The target is a PPOX class F420-dependent oxidoreductase from an Anaerolineales bacterium.

Target sequence: MVTLTDLGNEQFISLETFRKNGQGVKTPVWVVGEGDKVYVWTQRESWKVKRIRNNSQVRLAKSDQRGNTSGEWVSAQAHVLDTPEERAKMRQRLTQKYGLMARLFLLMGRLRGNSDGQVVIEISAE

Starting nanobody, numbered sequentially along the chain: QVQLQESGGGLVQAGGSLRLSCAASGRIDSRYALAWFRQTPGKEREFVAAISWSGDTTLYADSVKGRLTISRGNAKNTVSLQMNVLKPDDTAVYYCAALRITDDFMIAYWGQGTQVTVSS

Co-folded model of the target and the binder:
């Protein structure tokens, strides 16, 4: 049985968020586990954030970068953290897990003038 | 997939110059940035320089700024690294990379590498 903590150790997961009509939308994302929770970095104005603000129920599964999933799906609760302090914490999490790739990823975002347009999705057990 | 082929490596005297080139093929488009990394035996790959798809934005490691220049090549899907005032510390295998960047992650596709050796 796959747990949320197990998925926090994967390189990629597929994050499923739900439209108002209940239809799920799956997106491959980097993920960082910390404690009993997992964290995702994304854009504030993305559809996944809008869906989470409307419906905090999400599902996660192990994935590759193309969204091909394997193993069990885990149901969870998500909410959006949108403060400078939470973004700073998440940059540290990403850098610790993904190293140079995270540092470059974050820097490329800043150079395109979009460093304040991101949010953190915190995901916890139901 | 994305495939990358480097060229232009070789042996050069300290203070000299080299120009590296890299050709990218496969499914590559504006979602990618092109980059150079380098690696010496026993160490992790080190970022050298990156350039946006359009060529408008560049980024350099502090250790190479002012001496190395990344640019888009004349041929489609190419990138070059002009290396000036080379030092023995610049000796390494140089890797071309294509960096796919999304809202949620980044991944790299790597070339085979080309050896640069700077003799004192």
């Amino acid at each position: 049985m796959v747990t949320l903590t197990d998925l926090g150790n994967e390189q990629f997961i597929s994050l499923e968020t739900f439209r108002k009509n209940g239809q799920g939308v799956k997106t491959p994302v980097w993920v960082v586990g910390e404690g009993d929770k997992v964290y995702v970095w994304t854009q504030r104005e993305s559809w996944k954030v809008k869906r989470i603000r409307n419906n905090s129920q999400v599902r996660l599964a192990k994935s590759d970068q193309r969204g091909n999933t394997s193993g069990e799906w885990v149901s969870a609760q998500a909410h959006v953290l949108d403060t400078p302090e939470e973004r700073a914490k998440m940059r540290q999490r990403l850098t610790q897990k993904y190293g140079l790739m995270a540092r470059l990823f974050l820097l490329m975002g800043r150079l395109r003038g979009n460093s304040d347009g991101q949010v953190v999705i915190e995901i916890s057990a139901e | 997939q994305v495939q990358l082929q480097e060229s232009g490596g070789g042996l050069v005297q300290a203070g000299g110059s080299l120009r590296l080139s890299c050709a990218a093929s496969g499914r590559i488009d504006s979602r990618y940035a092109l980059a150079w990394f380098r690696q010496t035996p026993g160490k992790e790959r080190e970022f050298v320089a990156a350039i946006s798809w359009s060529g408008d934005t560049t980024l350099y490691a502090d250790s190479v700024k002012g001496r190395l220049t990344i640019s888009r090549g004349n041929a489609k899907n190419t990138v070059s690294l002009q290396m000036n005032v080379l030092k023995p510390d610049d000796t390494a295998v140089y890797y071309c990379a294509a960096l796919r960047i999304t809202d949620d992650f980044m991944i790299a596709y790597w070339g085979q590498g080309t050896q640069v050796t700077v003799s004192s």

All structures and binding effects here are computer predictions, not measurements.

The first mutant is T57->G/T58->I/F105->E/I107->D. In the binder, T57 of CDR2 touches target L111 and T58 has no steady partner. In CDR3, F105 rests against target F12, P28, W30 and Q65, and I107 against target F12 and Q65. If you make these substitutions, predicted binding drops sharply. No reliable pose emerges, plausibly because two acids now face a largely nonpolar surface.

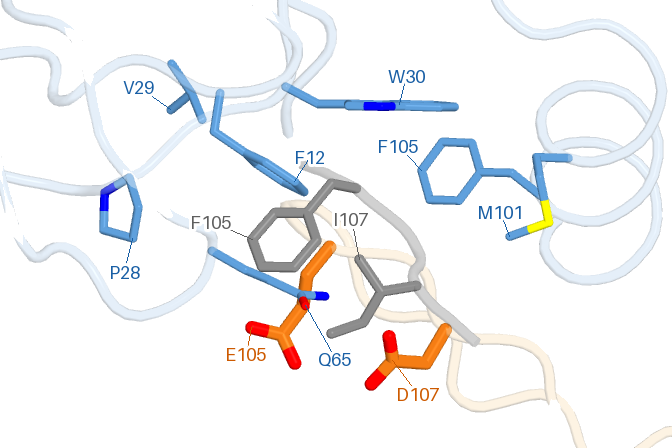
F105->E and I107->D near target F12, P28, W30 and Q65, with old side chains gray, new ones orange and target residues blue. Each close-up shows one of several predicted models, with close polar atoms joined by dashes; the text goes by what most predictions agree on, which may be fewer bonds.

In T57->N/L99->P/D104->L/F105->Y, binder T57 and F105 change along with two more CDR3 residues. L99 touches target L104. Binder D104 lies against target V29, makes a backbone hydrogen bond with W30, hydrogen-bonds to T42 and forms a salt bridge with K48. Modelling suggests much poorer binding, and the complex cannot be placed with confidence. Leucine cannot make aspartate's polar side-chain bonds, and proline may distort the loop.

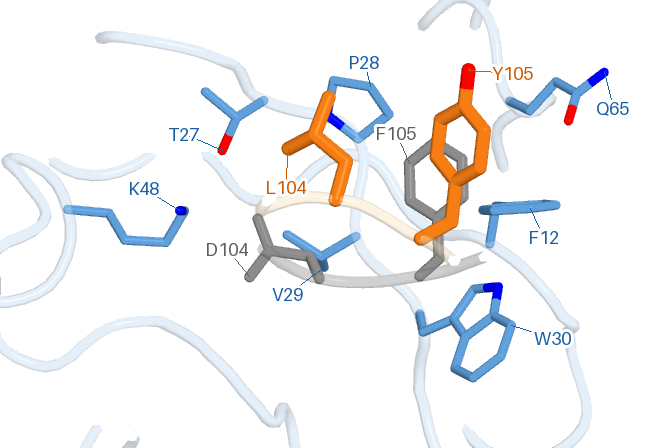
D104->L and F105->Y near target F12, V29, W30 and K48.

T102->I/D104->W replaces binder T102, which only grazes target F105, and the well-connected D104. Its predicted affinity comes out far behind the starting design. The pose is again uncertain. Tryptophan may be too large for the aspartate's site, though the substitution at 102 could contribute.

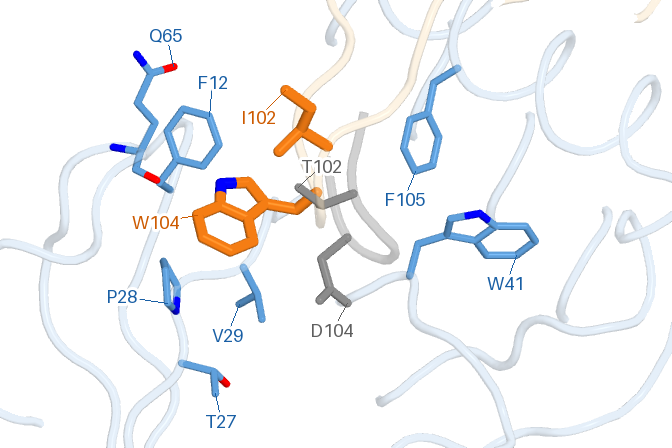
D104->W and T102->I near target V29, W41 and F105.

T58->P/M106->V alters the non-contacting binder T58 and CDR3's M106, which sits among target W30, M101, L104 and F105. With this pair, predicted binding stays about where it was, so the starting design is kept. Binder P58 finds no partner, V106 retains only target W30 and F105, and binder I107 leaves target F12. The two retained aromatic rings may be what matters most for a hydrophobic residue at 106.

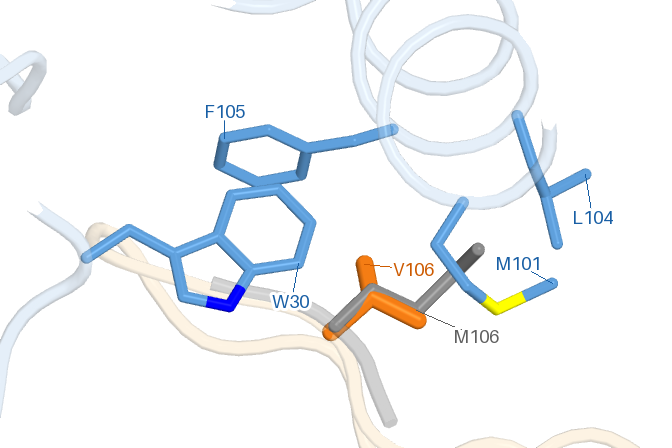
M106->V among target W30, M101, L104 and F105.

A33->I/I107->S changes binder A33 in CDR1, which brushes target M108, and I107, beside target F12 and Q65. The calculation suggests essentially unchanged binding, and neither substitution is kept. Binder I33 packs against target M108 and S107 hydrogen-bonds to target Q65, while binder R27 comes near the like-charged target R66. Position 107 appears to accept a neutral polar group that can pair with the glutamine.

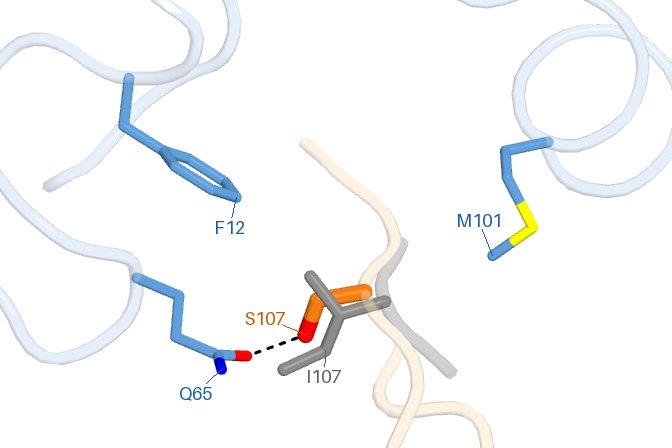
I107->S near target F12, Q65 and M101.

L99->V/D103->N trims binder L99, which touches target L104, and neutralizes CDR3's D103, which touches target Q43. The computed affinity falls behind that of the starting design. Binder N103 still meets target Q43, but V99 only skims target L104 and M108. In the framework, binder F37 loses target M101 while F47 gains target L107. Looser packing or the missing charge could account for the decline.

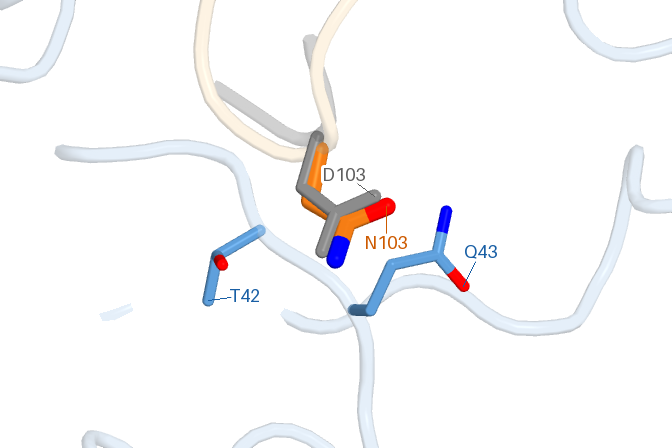
D103->N beside target T42 and Q43.

T58->F/L59->D/I101->T/M106->S changes the non-contacting binder T58 and three hydrophobic residues. Binder L59 covers target L107 and L111, I101 covers target F105 and M108, and M106 touches target W30, M101, L104 and F105. Make these substitutions and predicted binding falls steeply. No dependable pose is found. The likely cause is that three polar groups are a poor match for the target's hydrophobic helical face.

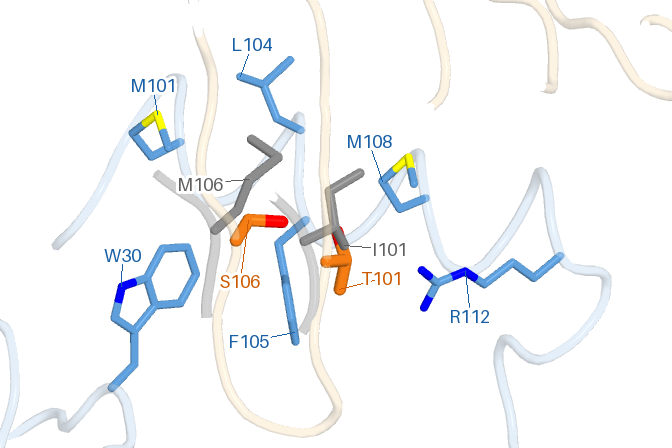
M106->S and I101->T near target W30, M101, F105 and M108.

T58->W/A108->F puts aromatic rings at binder T58, still without a partner, and at CDR3's A108, in slight contact with target M101. The prediction is poorer binding. Binder W58 touches nothing steadily. F108 does pack on target M101, but binder F105 loses target Q65 and I107 loses target F12, so the added bulk may displace its neighbors in the loop.

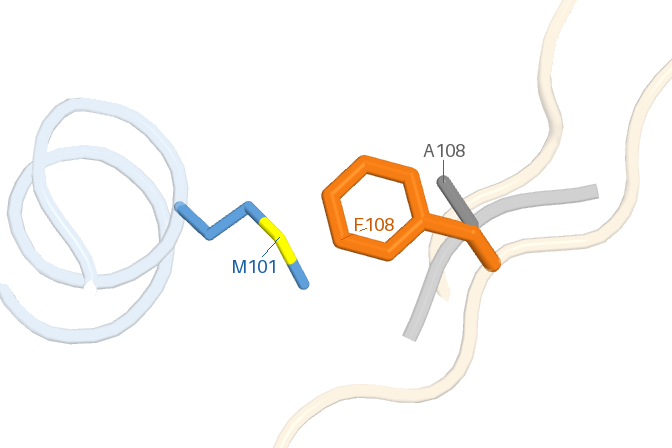
A108->F beside target M101.

L59->S/D104->G shrinks binder L59, on target L107 and L111, and removes the D104 side chain that bonds to target T42 and K48. In predicted affinity this mutant comes out ahead, and it becomes the best design so far. Binder G104 keeps the backbone bond to target W30 and adds one to W41. Binder S59 only grazes the helix, but F47 now reaches target L107, and A50 reaches target L107 and L111. Binder F37, I101 and I107 lose target M101, M108 and F12, respectively. The salt bridge is evidently dispensable here, perhaps because glycine lets the backbone settle against the target strands.

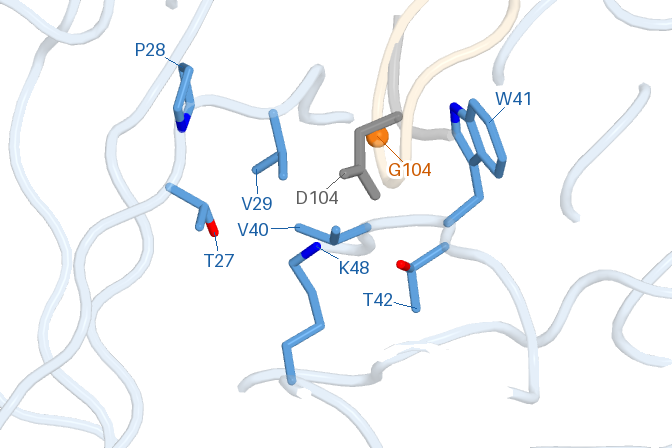
D104->G near target V29, W41, T42 and K48.

Built on that design, T57->I/S59->H/G104->D/I107->H changes binder T57 on target L111, the lightly engaged S59, the backbone-bonded G104, and I107, now only brushing target Q65 and M101. With these four substitutions, predicted binding rises, and all are carried forward. The pose shifts. Binder D104 regains its bonds to target T42 and K48, H59 packs on target L107 and L111, and I57 has no steady contact. Binder H107 lies against target Q65, whose backbone accepts a hydrogen bond from binder R100. The gain may come from combining these polar contacts with renewed packing at 59, but no single substitution can be credited.

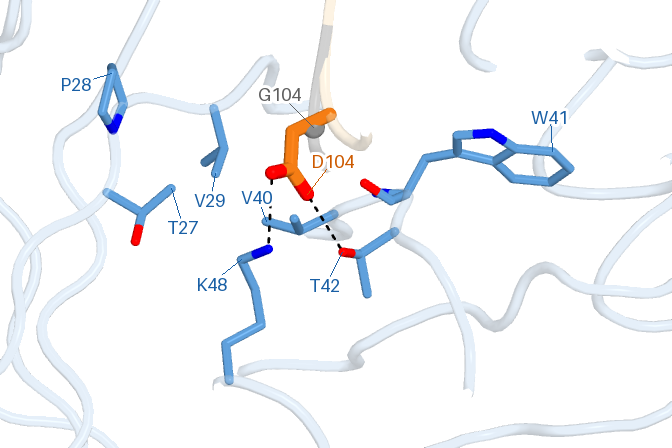
G104->D near target V29, T42 and K48.

R27->Y/I101->D/D103->I/F105->L replaces binder R27, just within reach of target R66, I101 on target F105, D103 on target Q43, and F105 on target F12, P28, W30 and Q65. Modelling points to much weaker binding. In a shifted pose, binder D101 gains a salt bridge to target R112, I103 stays on target Q43, and Y27 has no partner. Binder L105 touches target F12, V29 and Q65 but misses P28 and W30. The new ion pair may be poor compensation for losing the aromatic ring and putting a charge against target F105 and M108.

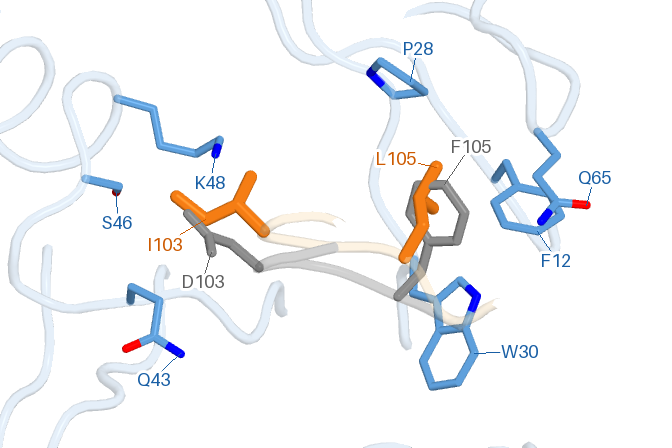
F105->L and D103->I near target F12, P28, W30 and Q43.

D103->G/H107->I removes the binder side chain on target Q43 and swaps the histidine on target Q65 for the original isoleucine. The modelled affinity lands far behind the best design so far. Binder G103 has no steady contact, I107 scarcely reaches target Q65, and R100 loses its bond to that residue's backbone. Binder F47 and H59 also lose target L104 and L111, respectively. Loosening CDR3 at two points may unsettle the wider interface.

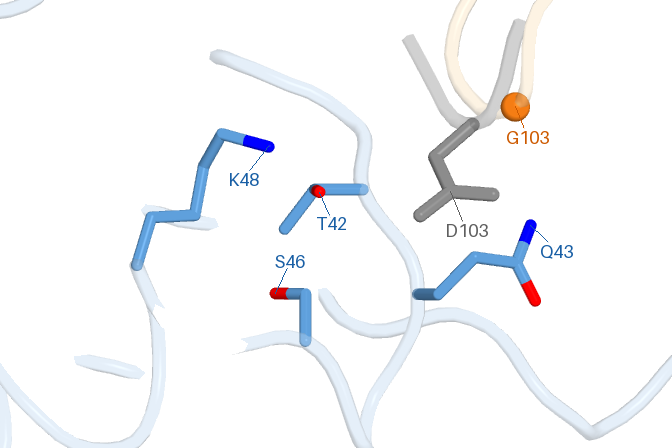
D103->G near target T42, Q43 and K48.

A50->Y/H59->W/I101->V/D104->I changes binder A50, which skims target M108, H59 on target L107 and L111, I101 on target F105, and the polar anchor D104. If you introduce this set, predicted binding goes down a long way. Binder Y50 and V101 touch target M108, and W59 keeps only target L107. Binder I104 still lies on target V29 and T42 but makes none of the aspartate's bonds, including the backbone bond to W30. That bond survived with glycine, so a bulky side chain here may disrupt the backbone pairing.

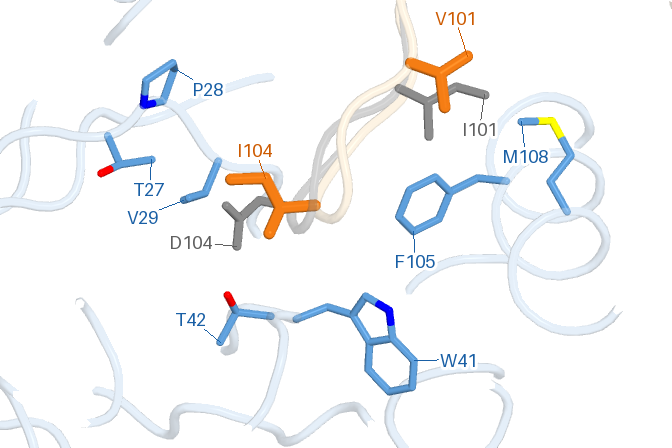
D104->I and I101->V near target V29, T42, F105 and M108.

H59->N/D103->R alters binder H59, on target L107 and L111, and reverses the charge of D103, beside target Q43. The calculation indicates weaker binding. Binder N59 loses the helix. R103 still touches target Q43, but binder D104 loses its backbone bond to target W30, I101 leaves target F105, and R31 approaches the like-charged target R66. A positive charge may sit badly in this part of the loop, close to target K48, although the lost packing at 59 could matter too.

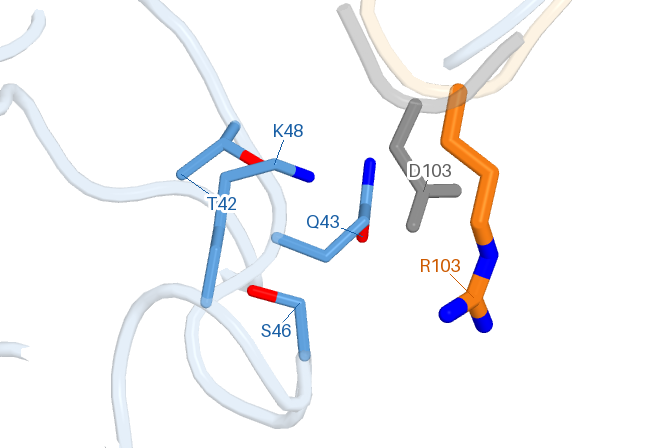
D103->R near target T42, Q43 and K48.

D103->K/D104->Y replaces both binder aspartates, the first on target Q43 and the second engaged with target V29, W30, T42 and K48. Its predicted affinity trails the best design so far by a wide margin. The pose shifts, leaving binder K103 without a partner and Y104 touching only target P28. Added bulk and positive charge probably pull this part of CDR3 out of its site.

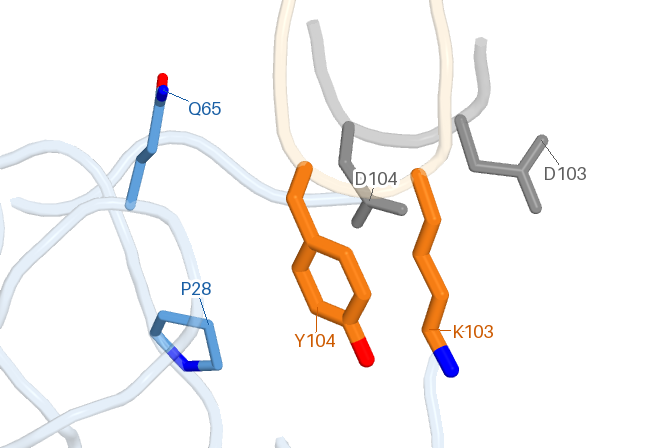
D104->Y and D103->K near target P28 and Q65, with the old binder laid onto the new pose.

H59->L/M106->I returns binder H59, on target L107 and L111, to leucine and puts a branched side chain in place of M106, among target W30, M101, L104 and F105. With this pair, predicted binding goes up greatly, and the mutant becomes the best design so far. The pose shifts so that binder L59 packs on target R103, L104 and L107, while I106 holds target W30, M101 and F105. Binder A33 and A50 now meet target L104, and I57 reaches target L107, M108 and L111, though R100 loses its bond to target Q65. The two aliphatic side chains seem to seat the binder better along the helix, but their shares cannot be separated.

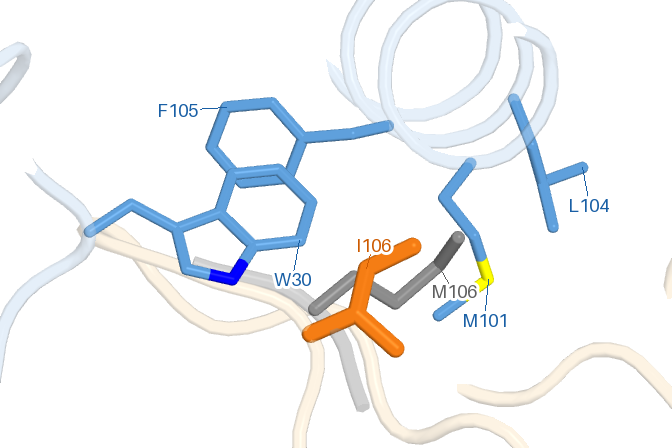
M106->I among target W30, M101, L104 and F105.

R31->K/I57->N/L59->F/F105->M changes binder R31, which brushes target M108 and R112, the helix-packing I57 and L59, and F105 on target F12, P28, W30 and Q65. Modelling suggests far poorer binding. The pose moves, binder K31 and N57 have no steady contacts, F59 sits on target M108 and L111 instead, and M105 misses target P28. A new hydrogen bond from binder Y32 to target R66 apparently cannot offset the disrupted hydrophobic fit.

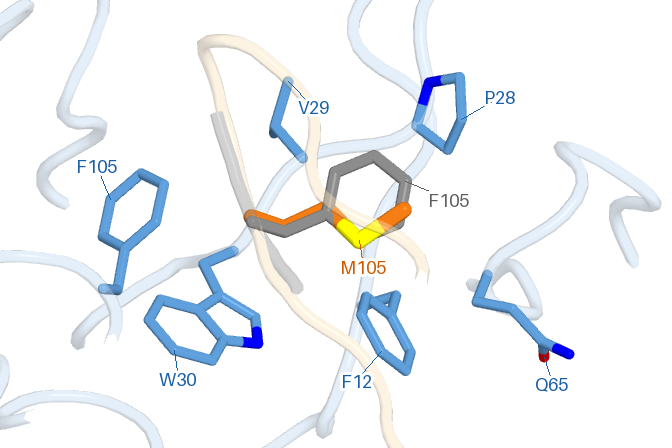
F105->M near target F12, P28, W30 and Q65.

Y32->D/A50->D/I106->H/A108->L replaces binder Y32, lightly touching target M108 and R112, A50 on target L104, I106 on target W30, M101 and F105, and A108, whose backbone bonds to target Q65. The computed affinity comes out far behind, and no trustworthy pose is obtained. An acid against target L104 and a polar ring at 106 are both plausible causes.

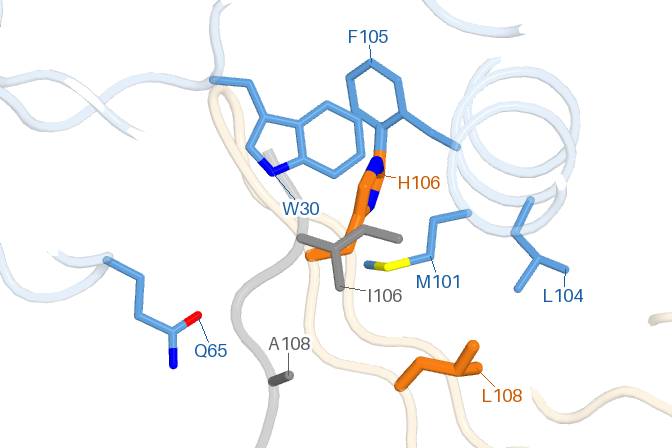
I106->H and A108->L near target W30, Q65, M101 and F105.

The best design overall is the H59->L/M106->I mutant, which has a confidently modelled interface and is predicted to bind far better than the start. Since binder positions 59 and 104 return to their original residues, its net substitutions are T57->I/M106->I/I107->H.

Final sequence: QVQLQESGGGLVQAGGSLRLSCAASGRIDSRYALAWFRQTPGKEREFVAAISWSGDITLYADSVKGRLTISRGNAKNTVSLQMNVLKPDDTAVYYCAALRITDDFIHAYWGQGTQVTVSS

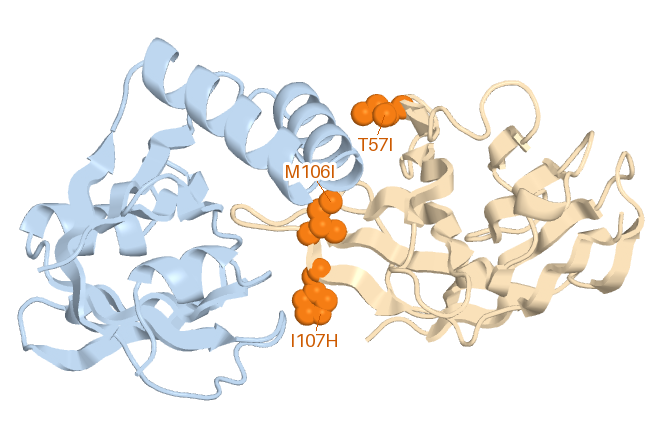
The final complex, with the target pale blue, the binder pale orange and side chains that differ from the start as orange spheres.

The predictions favor a binder that covers the target's hydrophobic helical face from L100 to L111 while CDR3 grips the neighboring strands and loops. Against the helix, they favor aliphatic residues at binder 57, 59, 99 and 101, supported by framework F37 and F47 and small residues at 33 and 50. Position 59 has some latitude, since serine and histidine also appear in improved mutants. Binder 106 suits a hydrophobic side chain, best of those tried isoleucine, against target W30 and F105. Binder 105 does best as phenylalanine, spanning target F12, P28, W30 and Q65.

On the polar side, the predictions favor aspartate at binder 103, beside target Q43, and a residue at 104 that preserves the backbone bond to target W30. Aspartate does this while also engaging target T42 and K48, and glycine is a workable alternative. Binder 107 suits a neutral hydrogen-bonding residue such as histidine facing target Q65, and 108 is best left small.

The predictions disfavor bulky residues at binder 104 and 108, positive charge at 103, and acids against the hydrophobic patches. Binder 58 offers no steady contact with any residue modelled there. Because every mutant combines substitutions, these preferences are inferred from patterns across mutants, not from isolated effects.